Researcher: The target is an archaeal transposase IS4-like domain-containing protein: MLEATELTRVVVNKSVVPERRGRGRRGYGRRPAVRLLVYAQLKGIHRDARLVKHLRKNPEVAESLGLNGIPDRTTIGRWRKRLSRVFKKAFQKLSEYVQMLVPTEDLIVDSTPLEDYRDPDSRWGKYSREWFKGFKGHFSVNQLGLPLKTKVTTGNRHDSPFLPELISGLGSNRVLADAGYDSRSNRKACR

The starting minibinder is: MLSNKELYQEFFYFFLALGSLVHIKKLKKLIKEGKDDEEDYEKLRKEARENNKKSIKYMKKYFKR

Here is the predicted structure of the unmutated complex.
Amino acid sequence: MLEATELTRVVVNKSVVPERRGRGRRGYGRRPAVRLLVYAQLKGIHRDARLVKHLRKNPEVAESLGLNGIPDRTTIGRWRKRLSRVFKKAFQKLSEYVQMLVPTEDLIVDSTPLEDYRDPDSRWGKYSREWFKGFKGHFSVNQLGLPLKTKVTTGNRHDSPFLPELISGLGSNRVLADAGYDSRSNRKACR
Amino acid sequence: MLSNKELYQEFFYFFLALGSLVHIKKLKKLIKEGKDDEEDYEKLRKEARENNKKSIKYMKKYFKR
């Protein structure tokens, strides 16, 4: 519980989003919602329906998170969407802070398939010589595995056009990426 | 039906930010205690990579519903 509260404070502070702004009606602020999402991640509760069930079985947890009642699944989904700017800003500030703490020496760029057959924007693509339908998640990490940049694309896009975006402004001595990112243009961008 | 493409991007921001925060705290502790040699950095690197994998796995499970 203390870990979730502490992580929530840092996420909100790093996002530079105002602490409370709304009409007040939904409106116990963003911190309890952020705490719940952090708590779910720390407990490994993957599904919002299971998270609701968990809170119903453990109402003291909801109270400790500062929730004004136990939200339903739909409310949690809305919170995830509405807090997106908070998490984007927090990630960007944490990336800047990592770069201040540890000068980037190696920059490792990688991707992962995100299977999603039903999504209207999903597309057929290849990953590790296997066909899949969905999206690709791209990310760059430093020599300590700390993430610095990320981008999601449709599954049909080749990896190589996104390398410049994933390394821009990071000041690394070298870039390590798999063969899918290799191109003449990307080799020039790594300079 | 609306696409979740942007929500996938938002989840990457969320999960990677949390992983970074945990590991930044560990890194700062190592530096403060003077334990920032190659063995301590390799242990941190292994933990960070594993946490990134777990975060991606968690995200994939969320959307499979």

What is the site like?

Modeller: The binder's first helix lies along a largely hydrophobic surface that includes target residues Phe87, Phe91 and Leu94, with its N-terminal end near Asp116. Its second helix reaches target His46 and Leu114. All structures and all verdicts on binding are computed, not measured. Below, mutations are the binder's, and three-letter residues are the target's unless marked otherwise.

Researcher: Are tyrosine 8 to lysine, phenylalanine 11 to methionine and leucine 27 to valine worth making?

Modeller: Probably not; binding is predicted to fall sharply. The lysine forms salt bridges with Asp116 and Asp119 but loses the ring's packing against Leu114 and Val152. The methionine adds Phe87, while the valine loses Val102. The new charge pairs apparently cannot repay the lost packing.

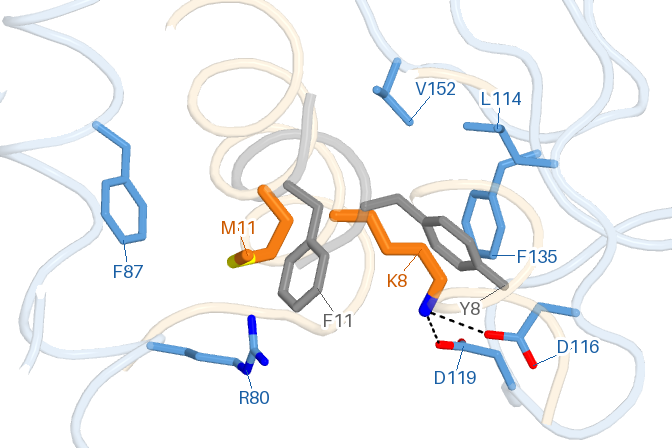
Tyrosine 8 to lysine and phenylalanine 11 to methionine near Asp116 and Arg80, with old side chains gray, new ones orange and target residues blue. Each close-up shows one of several predicted models, with close polar atoms joined by dashes; a bond that most other predictions lack is treated as absent in the text.

Researcher: How does a design with lysine 5 to isoleucine, tyrosine 8 to methionine and glutamate 10 to glutamine stack up?

Modeller: Behind the running best, as modelled. The isoleucine gains Val152 and Thr154, and the glutamine stays against Ser84. The methionine, however, loses Leu114 and the hydrogen bond to Asp116, a plausible cost.

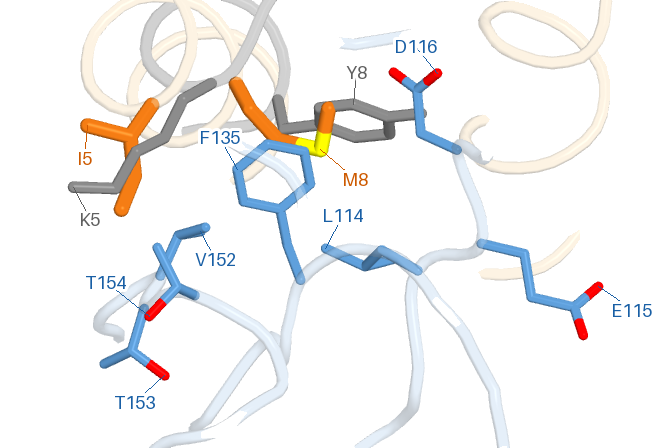
Tyrosine 8 to methionine and lysine 5 to isoleucine near Phe135 and Val152.

Researcher: Do lysine 5 to glutamine, tyrosine 13 to aspartate and lysine 57 to glutamate damage binding?

Modeller: They don't; predicted binding improves, and this becomes the running best. The glutamine adds a hydrogen bond to the backbone of Val152. The aspartate gives up Phe87 and Lys88 but hydrogen-bonds to Thr150. Position 57 makes no lasting contact either way. Either new bond may help.

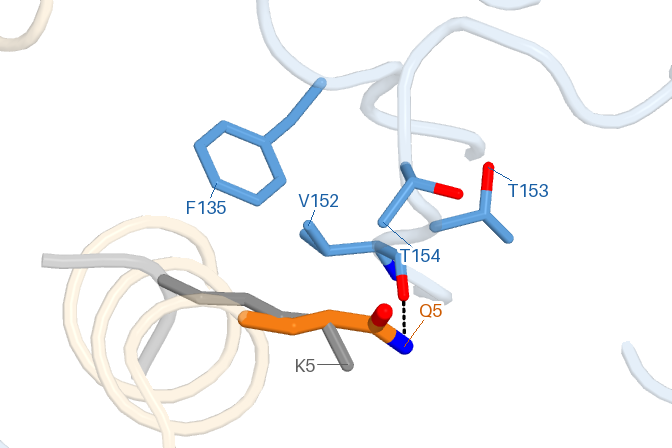
Lysine 5 to glutamine beside Phe135, Val152 and Thr153.

Researcher: Would leucine 18 to methionine, lysine 28 to isoleucine and lysine 61 to histidine tighten or loosen the grip?

Modeller: Neither, by prediction, so they are not kept. The methionine preserves packing on Leu37, Val38 and Phe87, suggesting that a flexible hydrophobic chain fits there. Position 28 loses its hydrogen bond to Tyr97, and 61 leaves His46, without evident net cost.

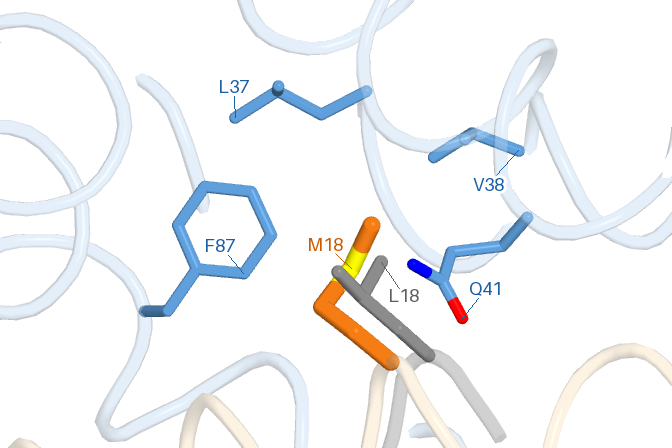
Leucine 18 to methionine among Leu37, Val38 and Phe87.

Researcher: Is it worth trying glutamine 9 to histidine, phenylalanine 14 to valine and leucine 18 to phenylalanine?

Modeller: Probably not; a large loss of binding is predicted. Positions 14 and 18 both leave Leu37, the histidine loses the backbone bond to Val152, and the binder shifts. Moving the bulky ring one turn along may spoil the fit.

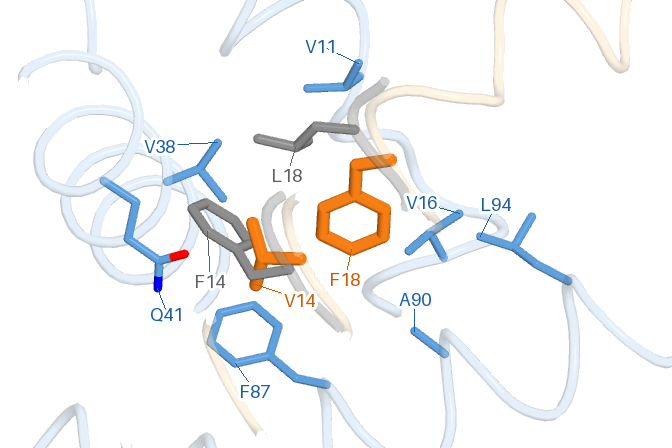
Leucine 18 to phenylalanine and phenylalanine 14 to valine near Val38 and Phe87, with the old binder laid onto the new pose.

Researcher: Where do lysine 60 to tryptophan and tyrosine 62 to leucine leave us?

Modeller: Behind the running best in predicted binding. The tryptophan reaches Asp116 and Phe135, swapping a backbone bond at Pro113 for one at Glu115. The leucine still touches Arg80. Binder Tyr8 loses Leu114, so the larger ring may crowd it.

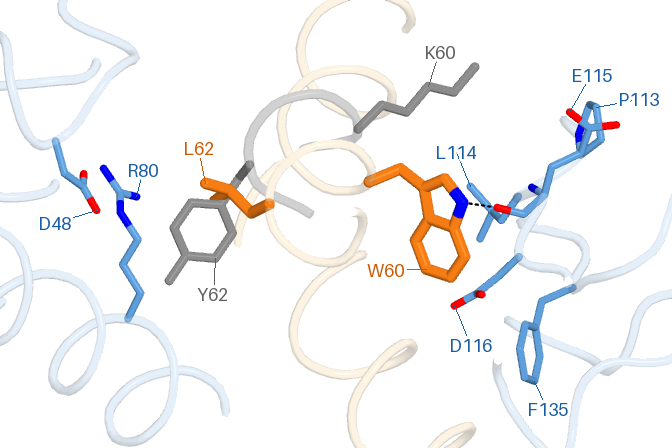
Lysine 60 to tryptophan and tyrosine 62 to leucine near Leu114 and Arg80.

Researcher: Assess whether glutamate 10 to isoleucine, aspartate 13 to tyrosine and isoleucine 24 to valine damage binding.

Modeller: They do; modelled binding suffers badly. The salt bridge from position 10 to Arg85 disappears, as does the hydrogen bond from 13 to Thr150, and the shorter valine misses Val98. Added packing on Phe87 does not seem to compensate.

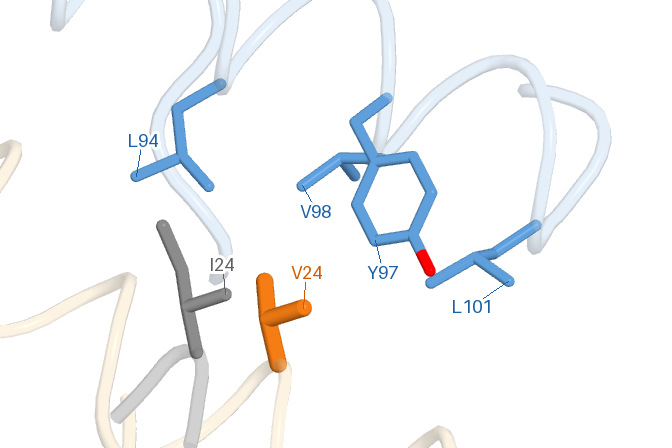
Isoleucine 24 to valine beside Leu94, Tyr97 and Val98.

Researcher: Would glutamine 9 to isoleucine, phenylalanine 14 to asparagine and isoleucine 24 to leucine tighten the grip?

Modeller: They are expected to loosen it greatly. Position 9 loses its hydrogen bonds to Thr150 and Val152. The small, polar asparagine loses Leu37 and Ser84, and the leucine trades Leu94 and Tyr97 for Leu101. Any of these could contribute.

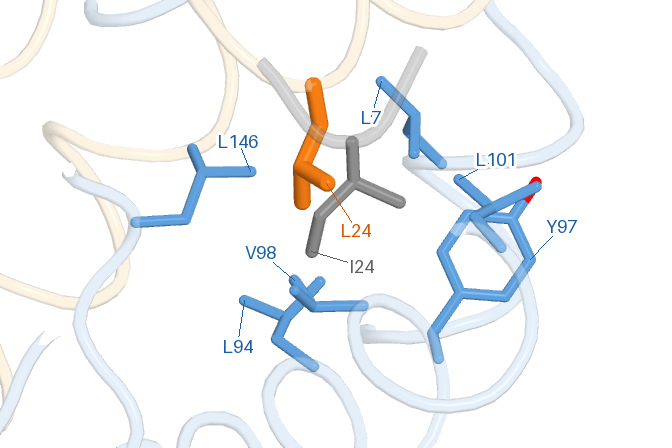
Isoleucine 24 to leucine near Leu94, Val98 and Leu101.

Researcher: I'm thinking about phenylalanine 14 to glutamate, glycine 19 to leucine and lysine 60 to histidine. Worth it?

Modeller: Probably not; predicted binding drops steeply. The glutamate bonds to the backbone of Ser84 but loses Leu37 and puts a charge beside Phe87, probably a poor substitute for a ring. The leucine adds packing on Gln41 and Leu42; the histidine keeps the lysine's contacts.

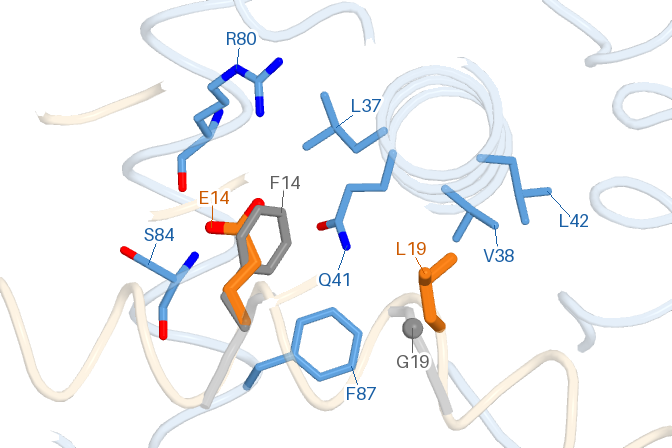
Phenylalanine 14 to glutamate and glycine 19 to leucine near Phe87 and Gln41.

Researcher: How do leucine 21 to glutamate and methionine 59 to phenylalanine compare with the running best?

Modeller: Far behind it in the predictions, with no reliable pose from which to read contacts. The original leucine sits among Leu7, Val11, Val38 and Leu94, where burying a charge should be costly. The methionine only grazes Leu114, but its replacement cannot be cleared.

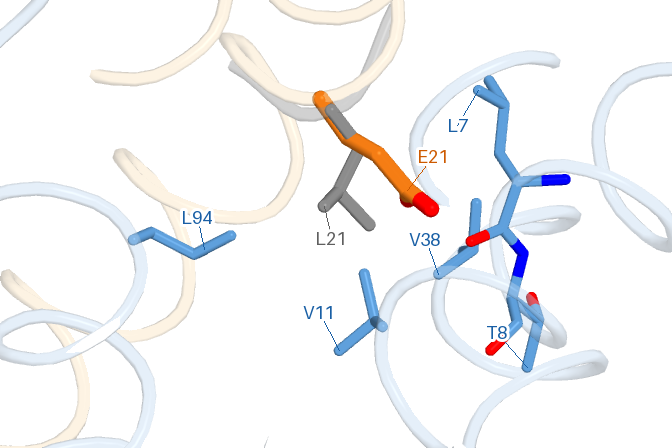
Leucine 21 to glutamate near Leu7, Val11 and Leu94, with the variant laid onto the earlier pose.

Researcher: Do lysine 28 to glutamate and arginine 65 to glutamine harm binding?

Modeller: They don't; binding is computed to improve, giving a new running best. The glutamate keeps the lysine's contacts with Tyr97 and Leu101. The glutamine settles against Arg47, which the arginine hardly touched, perhaps because like charges repel.

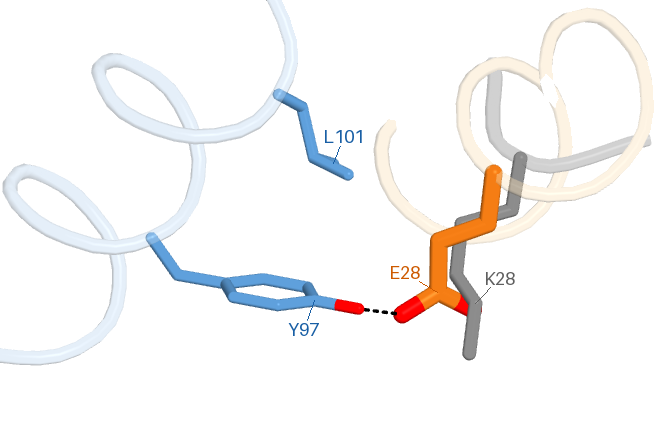
Lysine 28 to glutamate beside Tyr97 and Leu101.

Researcher: Tighter or looser with tyrosine 8 to asparagine, isoleucine 24 to tryptophan and lysine 60 to tryptophan?

Modeller: Much looser, as modelled. The asparagine bonds to Asp119 but loses Leu114 and Asp116. Position 24 leaves Leu94 and Tyr97, while 60 exchanges its bonds to Thr112 and Pro113 for one to Asp116. The pose shifts, possibly to accommodate the large rings.

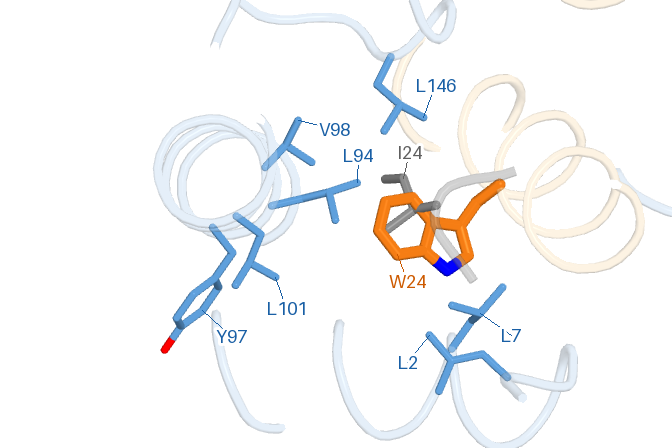
Isoleucine 24 to tryptophan near Leu7, Val98 and Leu146.

Researcher: Are phenylalanine 15 to methionine, lysine 25 to arginine and alanine 48 to leucine worthwhile?

Modeller: Probably not; a large fall in binding is predicted. Position 15 loses its backbone bond to Gln41, and 25 its salt bridge to Glu6. The leucine moves from Gly145 to Leu144 and Leu146. Binder Tyr58 loses packing too, so the extra bulk may displace the second helix.

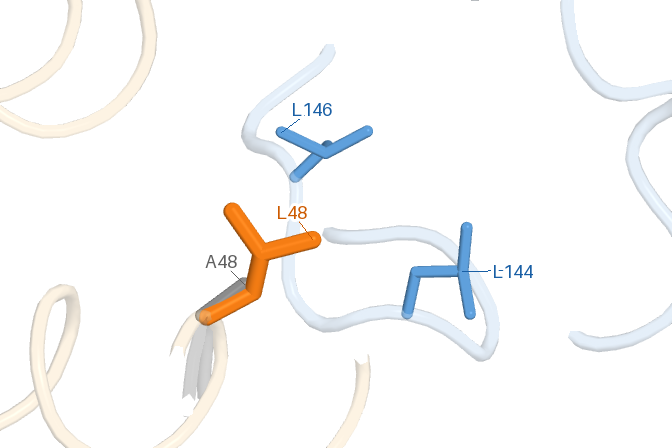
Alanine 48 to leucine beside Leu144 and Leu146, with the old binder laid onto the new pose.

Researcher: How does the design with glutamate 10 to threonine, glutamate 28 to methionine and tyrosine 41 to methionine stack up?

Modeller: Behind the running best, by prediction. Position 10 loses its hydrogen bond to Ser84, and 28 loses Tyr97 and only brushes Leu101. Position 41 stays on Leu144, making the other mutations likelier causes.

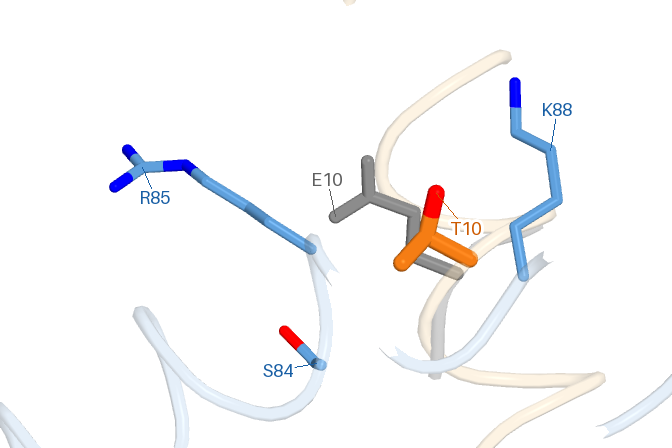
Glutamate 10 to threonine near Ser84 and Arg85.

Researcher: Assess whether glutamate 28 to aspartate, isoleucine 31 to valine and lysine 60 to arginine damage binding.

Modeller: They don't; predicted binding is stable, and the running best stands. These similar side chains preserve the hydrogen bonds to Tyr97, Thr112 and Pro113, and position 31 still meets Leu101, although some packing is lost at 28 and 60.

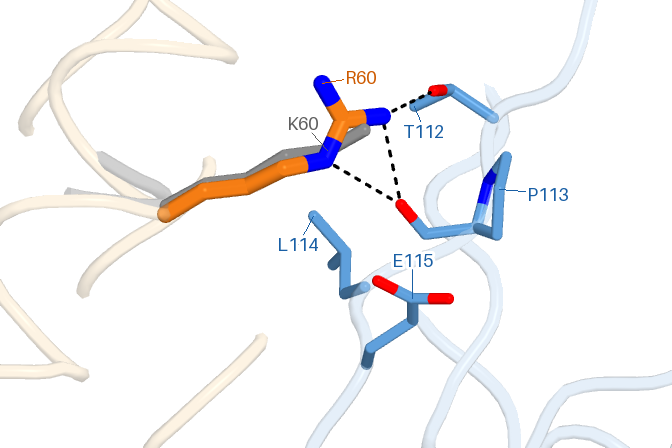
Lysine 60 to arginine near Thr112, Pro113 and Leu114.

Researcher: Would aspartate 13 to asparagine, valine 22 to lysine and glutamate 28 to valine tighten or loosen the grip?

Modeller: Loosen it, the predictions say. The asparagine keeps the Thr150 bond but trades Phe91 for Lys88, and the lysine finds no steady partner. The valine loses the Tyr97 bond, though so did isoleucine in a design that stayed level. The contacts single out no cause.

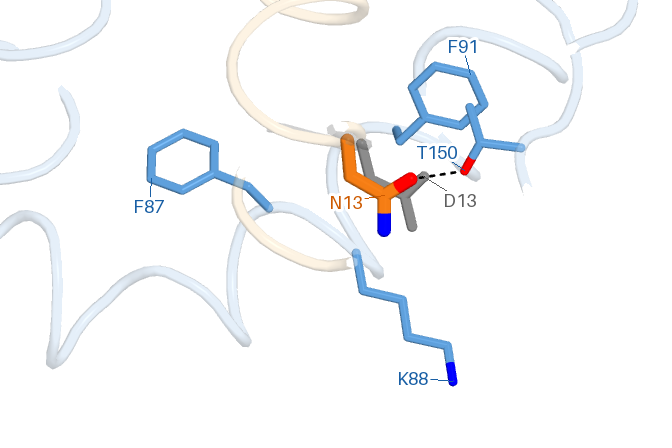
Aspartate 13 to asparagine near Lys88, Phe91 and Thr150.

Researcher: What about asparagine 4 to threonine, lysine 25 to histidine and tyrosine 62 to asparagine? Worth it?

Modeller: Probably, yes. A gain in binding is predicted, and this becomes the running best. The threonine keeps the Asp119 bond and adds Phe135. The histidine trades the Glu6 salt bridge for packing on Val10 and Val11. The asparagine hydrogen-bonds to Arg80 and the backbone of His46, which leucine there could not do. Each may contribute.

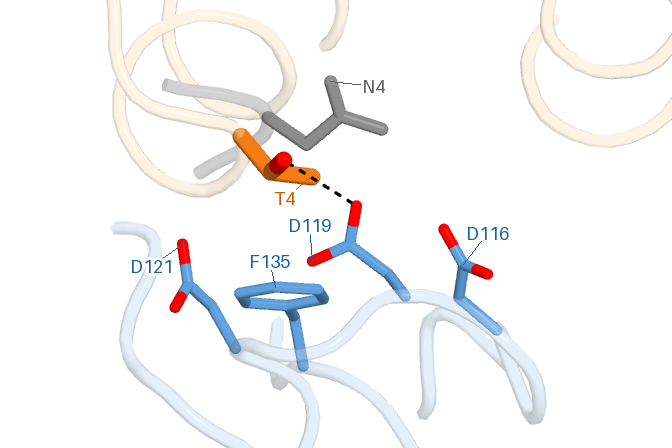
Asparagine 4 to threonine beside Asp119 and Phe135.

Researcher: How do glutamine 9 to lysine, phenylalanine 12 to tyrosine and leucine 18 to histidine compare with the running best?

Modeller: Far behind it in computed binding. The lysine loses the backbone bond to Val152. The tyrosine bonds to the backbone of Gly137 but leaves Thr112, Leu114 and Phe139, and the histidine loses Leu37 and Phe87. Polar groups seem ill suited to these hydrophobic recesses.

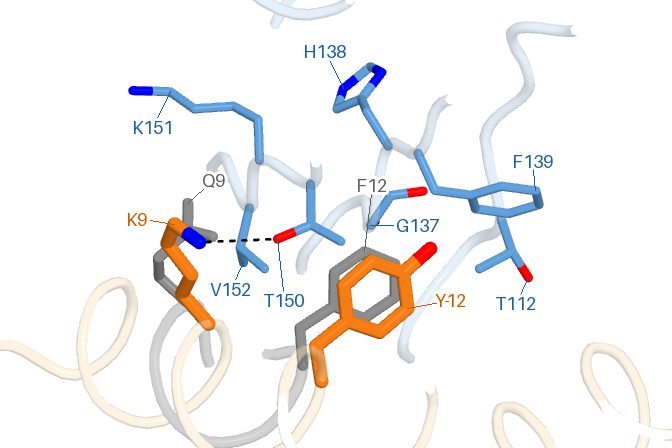
Phenylalanine 12 to tyrosine and glutamine 9 to lysine near Gly137, Thr150 and Val152.

Researcher: Which design is best overall?

Modeller: The one combining binder Thr4, Gln5, Asp13, His25, Glu28, Glu57, Asn62 and Gln65. It is predicted to bind far better than the start, with a confidently modelled interface: MLSTQELYQEFFDFFLALGSLVHIHKLEKLIKEGKDDEEDYEKLRKEARENNKKSIEYMKKNFKQ

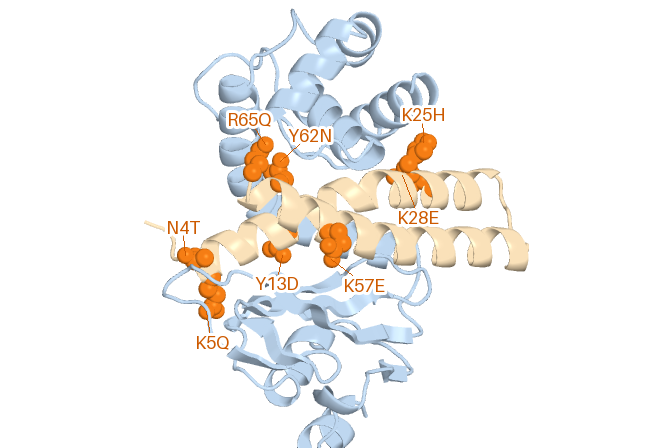
The final complex, with the target pale blue, the binder pale orange and side chains that differ from the start as orange spheres.

Researcher: What does this target want from a binder?

Modeller: Mutations came in groups, so single-position preferences are inferences. The predictions favor a hydrophobic face on the first helix: binder Phe12 against Leu114 and Phe139, phenylalanine at 14 and leucine or methionine at 18 against Leu37 and Phe87, and binder Leu21 and Ile24 against Leu94. Position 8 suits tyrosine, which both packs and bonds to Asp116.

Around that face, they favor hydrogen-bonding side chains: binder Gln5, Gln9 and Asp13 along the strand carrying Thr150 and Val152, an acid at 28 by Tyr97, and neutral amides at 62 and 65 near Arg80 and Arg47. They disfavor polar or charged replacements in the hydrophobic face, reshaping position 24, and added bulk at 48 or 60.